The starting design is a 118-residue nanobody modeled against an acyl carrier protein from Bacteroidia. It sits across a patch of helices and loops, gripping it with all three CDRs and part of the framework.

Target: MITLNEFVAKFASEFDETPVEKFTPSTVYKELDEWGSLTALSIISMIDEEFDKFLTGADLRSVSTIEELYGLIQTK

Starting design: QVQLVESGGGLVQPGGSLRLSCAASGFIFEDYNMNWYRQVPGQGLEWVTSILADGLTIYADSVKGRFTVSRDNPKSTVSLQMNSLKPEDTGVYYCMARDLETAGTEHWGQGTQVTVSS

Residues are numbered sequentially along each chain, not by an antibody scheme. The binder's N33, in CDR1, hydrogen bonds to the backbone of the target's S62, and framework W47 rests on target E67 and E68. In CDR2, S50 hydrogen bonds to target E68, L52 lies against V63, and I58 covers E68 and G71. In CDR3, R98 leans on target S64, while A103 and the backbone of G104 meet E31.

All structures and binding effects here are computed, with none tested experimentally. Each round changes the template, meaning the best design so far.

## Round 1: Positions 52 and 104

What happens with L52->N in CDR2 + G104->K in CDR3? The variant is expected to be a weaker binder, so the template stays. N52 gives up leucine's contact with target V63 and only grazes S62. K104 rests on target E31, but the backbone hydrogen bond is gone. Binder L56 gains contact with target L72, apparently too little compensation.

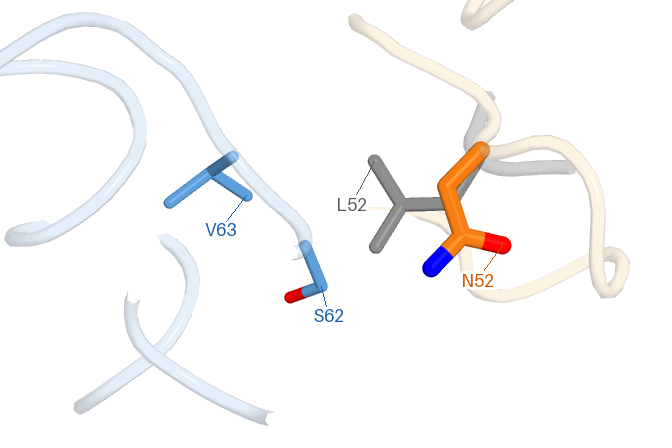
L52->N near target S62 and V63, with the old side chain gray, the new one orange and target residues blue. Each close-up shows one of several predicted models, with close polar atoms joined by dashes; the text counts only contacts that most of the models share.

## Round 2: Positions 50 and 100

How does S50->N + L100->Q fare? A much weaker binder is expected, with no reliable placement on the target. S50 had hydrogen bonded to target E68, while L100, in CDR3, only brushed K30, R61 and S62. The longer asparagine may not fit serine's spot, though either change could be responsible.

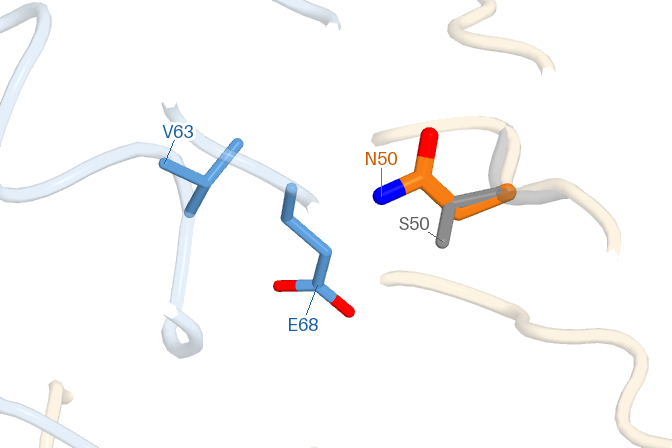
S50->N laid onto the template's pose, near target V63 and E68.

## Round 3: Positions 52 and 98

What about L52->P + R98->Q? This too is expected to be a far weaker binder, and it finds no convincing pose. The pair replaces the side chains that lay against target V63 and S64. Proline also restricts the backbone, and glutamine drops a positive charge, so there are several possible causes.

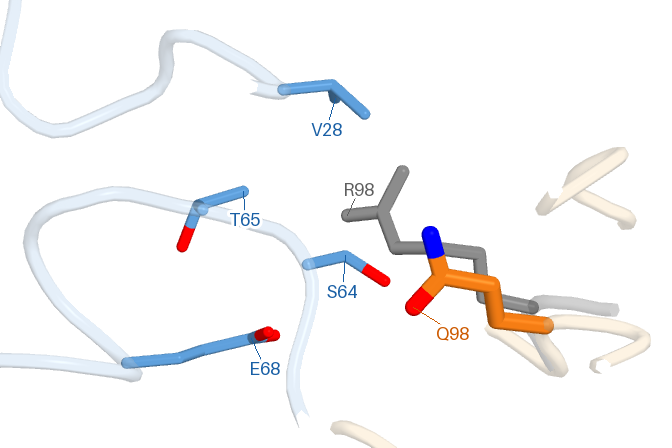
R98->Q laid onto the template's pose, near target V28, S64, T65 and E68.

## Round 4: Position 53

Does A53->T, in CDR2, make a difference? It is expected to give a stronger binder and becomes the template. Neither alanine nor threonine keeps steady contact with the target, although binder L100 now settles against target S62. The branched side chain might adjust the loops indirectly, but the contacts do not show how.

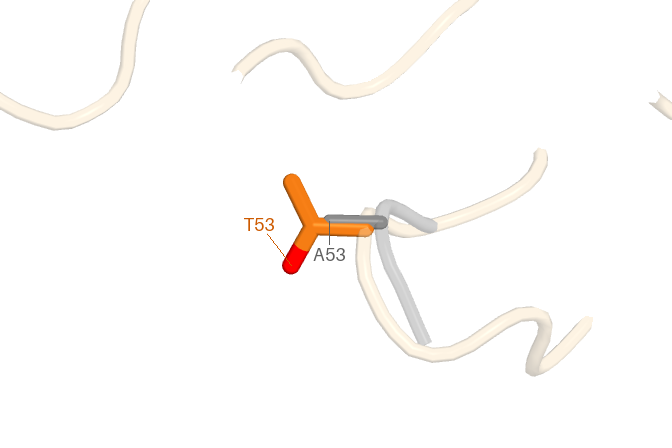
A53->T, with no target residue close enough to be drawn.

## Round 5: Position 52

What does L52->F do alone? The expected result is a much weaker binder with no dependable pose, and the template stands. Phenylalanine is hydrophobic like the leucine that touched target V63, but its ring is larger and rigid. Shape seems to matter here along with hydrophobicity.

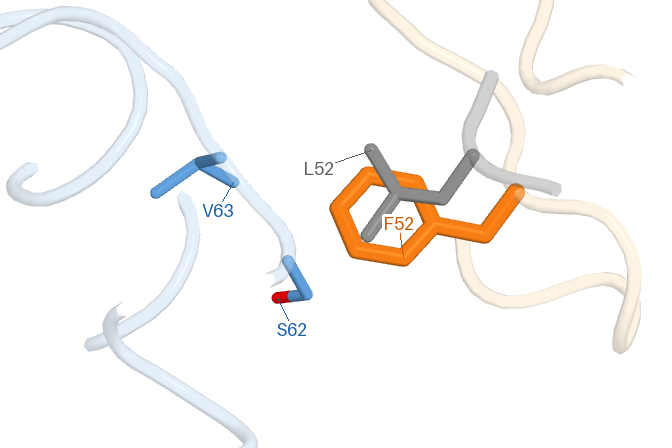
L52->F near target S62 and V63.

## Round 6: Position 50

How does the interface respond to S50->H? The variant is expected to be a far weaker binder and cannot be placed reliably. Histidine can donate a hydrogen bond, as serine did to target E68, but needs much more room. Together with round 2, this suggests a tight site suited to a small hydroxyl.

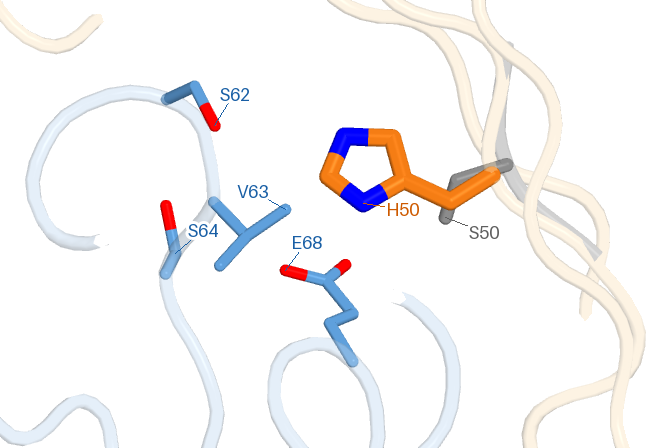
S50->H laid onto the template's pose, near target S62, V63, S64 and E68.

## Round 7: Positions 33 and 98

Where does N33->A + R98->Y lead? It leads to what is expected to be a much weaker binder, without a settled pose. Alanine lacks the amide that can hydrogen bond to the backbone of target S62, and tyrosine puts a stiff ring where flexible arginine met S64. Their separate costs are unknown.

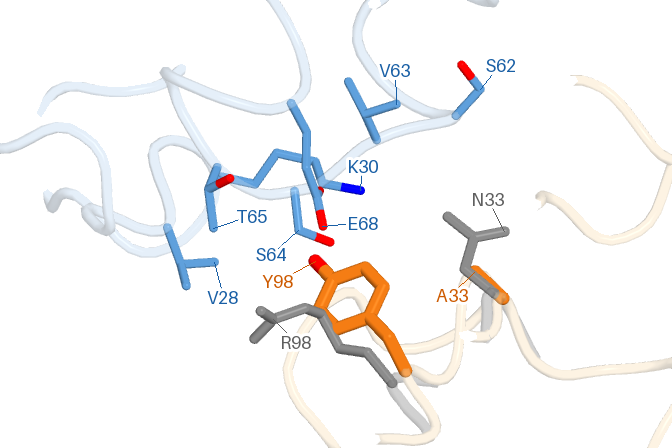
N33->A + R98->Y laid onto the template's pose, near target V28, K30, S62 to T65 and E68.

## Round 8: Positions 52 and 100

What comes of L52->Q + L100->T? The design is expected to be a far weaker binder. Q52 trades contact with target V63 for a hydrogen bond to S62, while T100 loses leucine's steady hold on S62. A new hydrogen bond must repay the cost of shedding water, and this one apparently cannot also replace the lost packing.

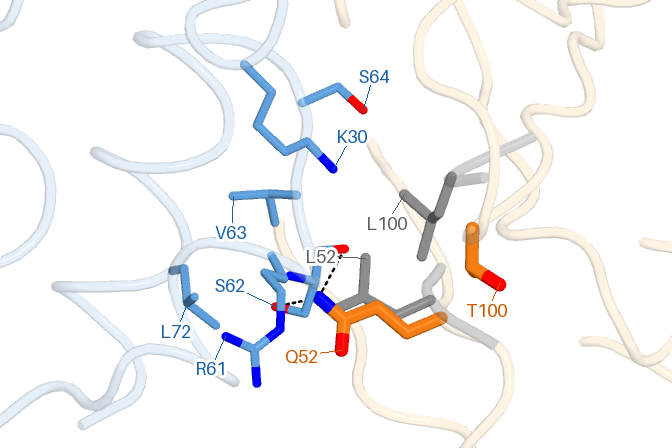
L52->Q + L100->T near target K30, R61 to S64 and L72.

## Round 9: Position 56

What is the effect of L56->F in CDR2? A much weaker binder is expected, and no clear pose emerges. Leucine only skimmed target L72 and T75, so its contacts hardly explain so large a drop. The ring may crowd this edge or disturb the loop.

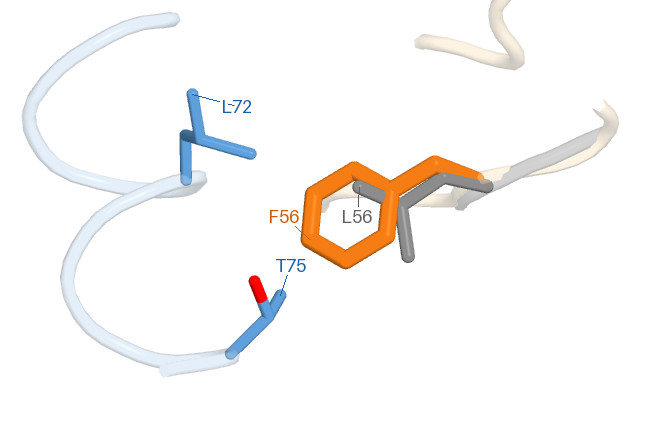
L56->F laid onto the template's pose, near target L72 and T75.

## Round 10: Positions 56 and 58

And L56->F + I58->S? Again the variant is expected to be a far weaker binder than the template, with an uncertain pose. I58 covered target E68, G71 and L72, a helical surface that serine is probably too small to span. Since L56->F was already damaging alone, this says little about serine's own effect.

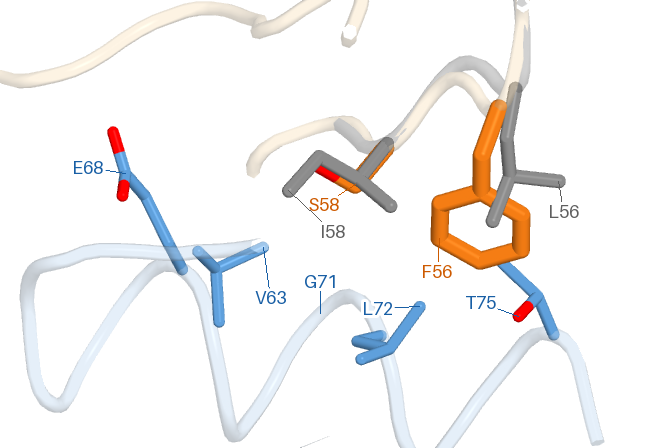
L56->F + I58->S laid onto the template's pose, near target V63, E68, G71, L72 and T75.

## Round 11: Position 100

How does L100->N do? It is expected to be a much weaker binder. Where leucine lay against target S62, asparagine makes only glancing contact with K30, R61 and S62. Binder S50 also loses its hydrogen bond to target E68, suggesting that a change in CDR3 can shift the fit across the interface.

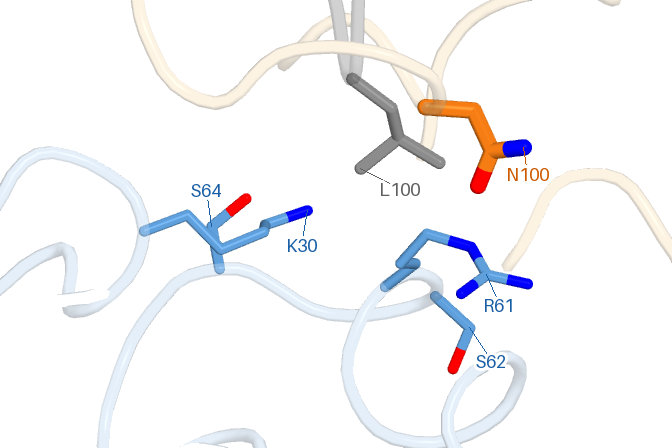
L100->N near target K30, R61, S62 and S64.

## Round 12: Positions 103 and 104

What follows from A103->P + G104->S in CDR3? The pair is expected to make a stronger binder, and both changes enter the template. A103 had been only lightly touching target E31, whereas P103 nestles against V28 and E31. S104 rests on E31 in place of glycine's backbone hydrogen bond. Broader contact and a stiffer loop could both help, though neither change is tested alone.

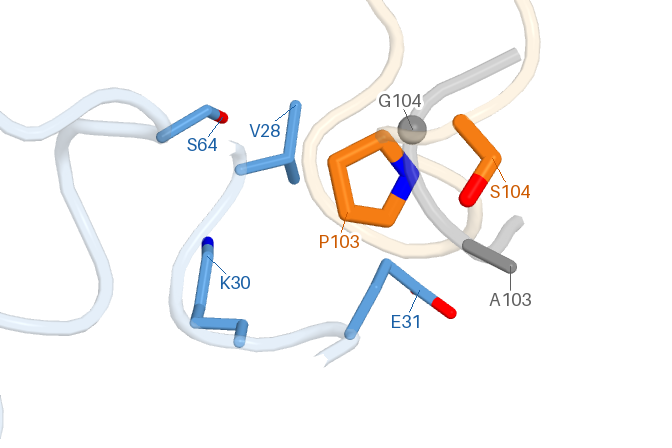
A103->P + G104->S near target V28, K30, E31 and S64.

## Round 13: Positions 33 and 104

What does N33->D + S104->R bring? A far weaker binder is expected, lacking a trustworthy pose, so the template is kept. Aspartate cannot donate a hydrogen bond as N33 may do to the backbone of target S62. Arginine could in principle pair with target E31, but is much bulkier than the serine that sat there. Either could be at fault.

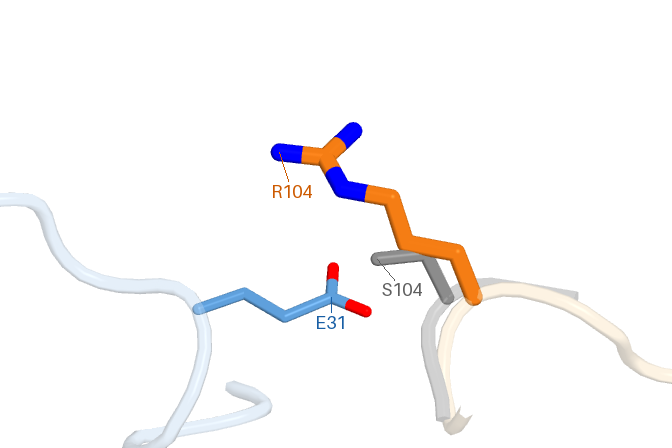
S104->R beside target E31.

## Round 14: Positions 50 and 100

How about S50->R + L100->S? This is expected to be a much weaker binder, again with no stable placement. Arginine complements the charge of target E68 but probably overfills the space where S50 hydrogen bonded to it. Serine at 100 also removes most of the side chain that met target S62.

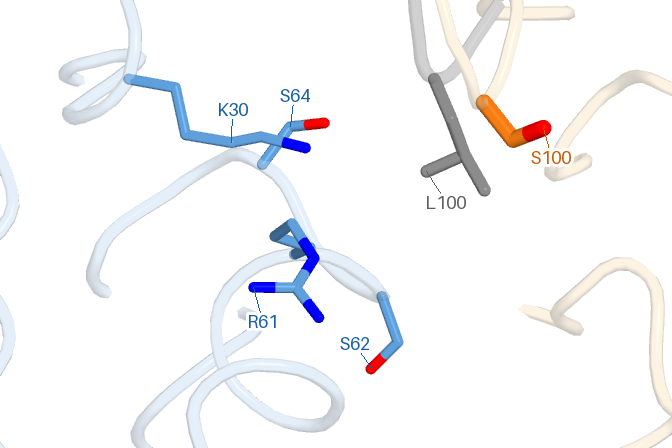
L100->S laid onto the template's pose, near target K30, R61, S62 and S64.

## Round 15: Positions 57 and 100

What results from T57->G in CDR2 + L100->P in CDR3? The design is expected to be a stronger binder and takes over as the template. Position 57 just grazes target T75 before and after. P100 exchanges leucine's contact with target S62 for a backbone hydrogen bond to K30, and binder P103 now touches K30 too. Proline may hold the loop in a favorable shape, but glycine could share the credit.

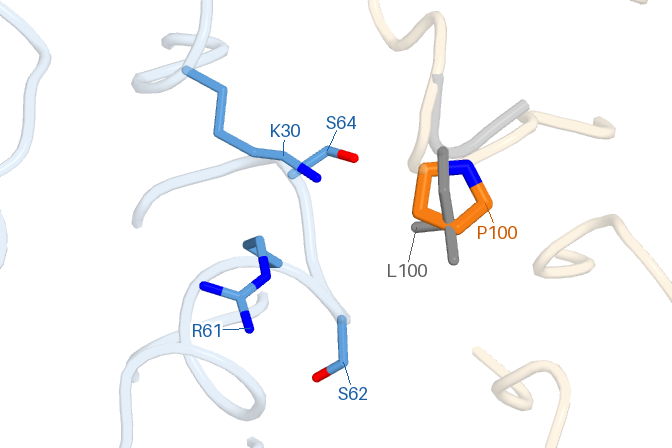
L100->P near target K30, R61, S62 and S64.

## Round 16: Position 56

What happens with L56->D? The expectation is a far weaker binder, leaving the template in place. L56 now lies against target T75, which aspartate scarcely reaches. A short, charged side chain seems a poor substitute beside threonine's methyl group and nearby L72.

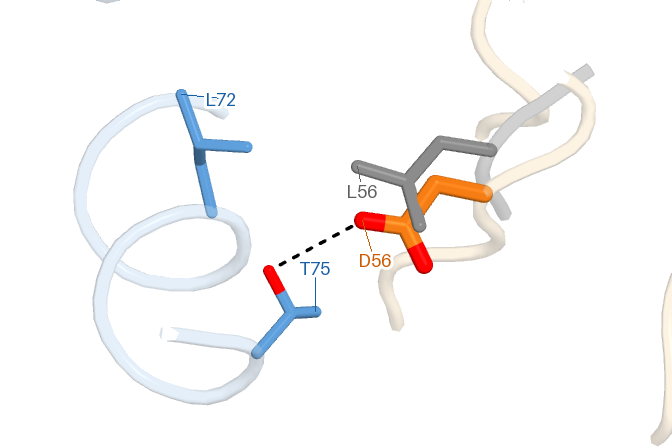
L56->D near target L72 and T75.

## Round 17: Positions 52 and 59

How does L52->P + Y59->D, both in CDR2, turn out? It is expected to be a much weaker binder. P52 only brushes target S62 and V63, and position 59 stays marginal to G71, although binder S50 gains packing against target E68. Losing leucine's fit on V63 is a plausible cause, but removing the tyrosine could also unsettle the nanobody.

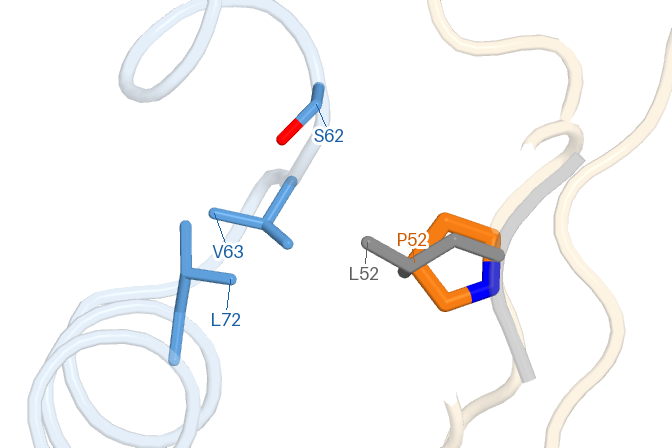
L52->P near target S62, V63 and L72.

## Round 18: Position 98

What does R98->K do? Despite keeping the charge, it is expected to give a weaker binder. Lysine still leans on target S64, and binder S104 gains a backbone hydrogen bond to E31. However, binder S50 loses its bond to target E68, and P103 leaves K30. Arginine's broad, flat tip may help keep these parts aligned.

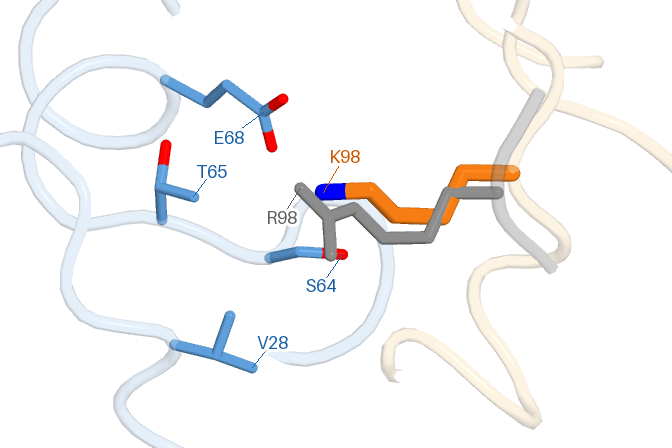
R98->K near target V28, S64, T65 and E68.

## Round 19: Positions 57 and 100

What about G57->Y + P100->A? A far weaker binder is expected, and neither change is kept. Tyrosine skims target T75 just as glycine did. A100 loses the backbone hydrogen bond to target K30, only grazing K30 and R61. Binder P103 also lets go of target K30 and E31, and S50 loses its bond to E68. This fits proline organizing CDR3, though tyrosine may contribute to the loss.

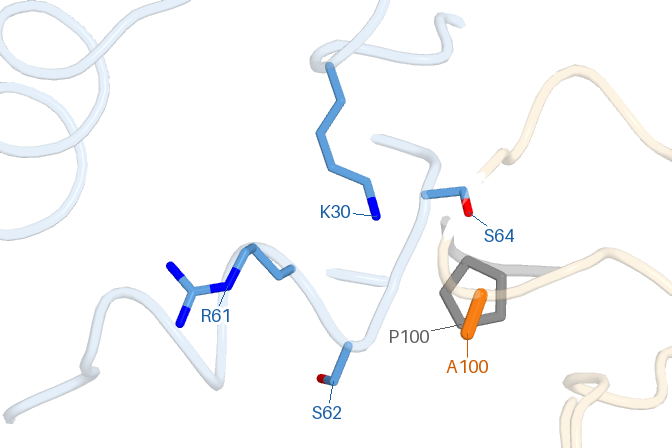
P100->A near target K30, R61, S62 and S64.

## What this target wants

The best design comes from round 15 and carries A53->T + T57->G + L100->P + A103->P + G104->S. It has a confidently modeled interface and is expected to be a much stronger binder than the start.

Final design: QVQLVESGGGLVQPGGSLRLSCAASGFIFEDYNMNWYRQVPGQGLEWVTSILTDGLGIYADSVKGRFTVSRDNPKSTVSLQMNSLKPEDTGVYYCMARDPETPSTEHWGQGTQVTVSS

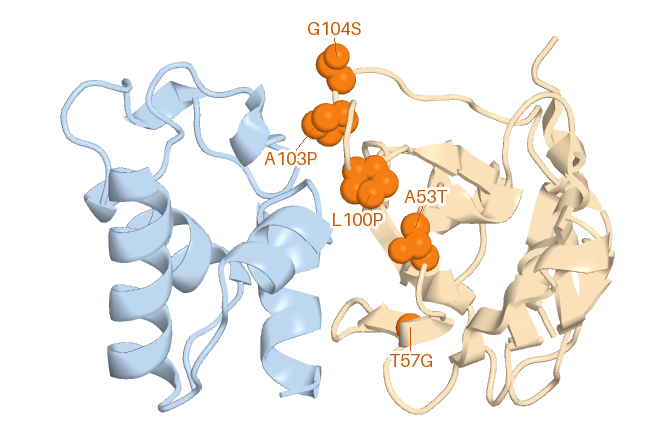
The final complex, with the target pale blue, the binder pale orange and side chains that differ from the start as orange spheres.

The predictions favor keeping the binder's original core: a small hydroxyl at 50 for target E68, leucine at 52 for V63, and arginine at 98 against S64. They also retain the amide of N33 at the target's S62 backbone and I58 across E68, G71 and L72, though these are only changed in pairs. W47, on target E67 and E68, is never varied. Beside target T75, leucine at 56 is preferred to either an aromatic ring or an acid.

Around target V28, K30 and E31, the models favor a compact CDR3, with prolines at 100 and 103 and serine at 104. Threonine at 53 appears to help indirectly, while glycine at 57 has no separately demonstrated benefit.

The predictions argue against larger side chains at 50, aromatic, polar or proline replacements at 52, and polar side chains at 100. Designs placing long basic residues at 50 or 104 to face the target's glutamates also fare poorly, albeit with other changes present. Close fit and loop shape appear to count for more here than added charge.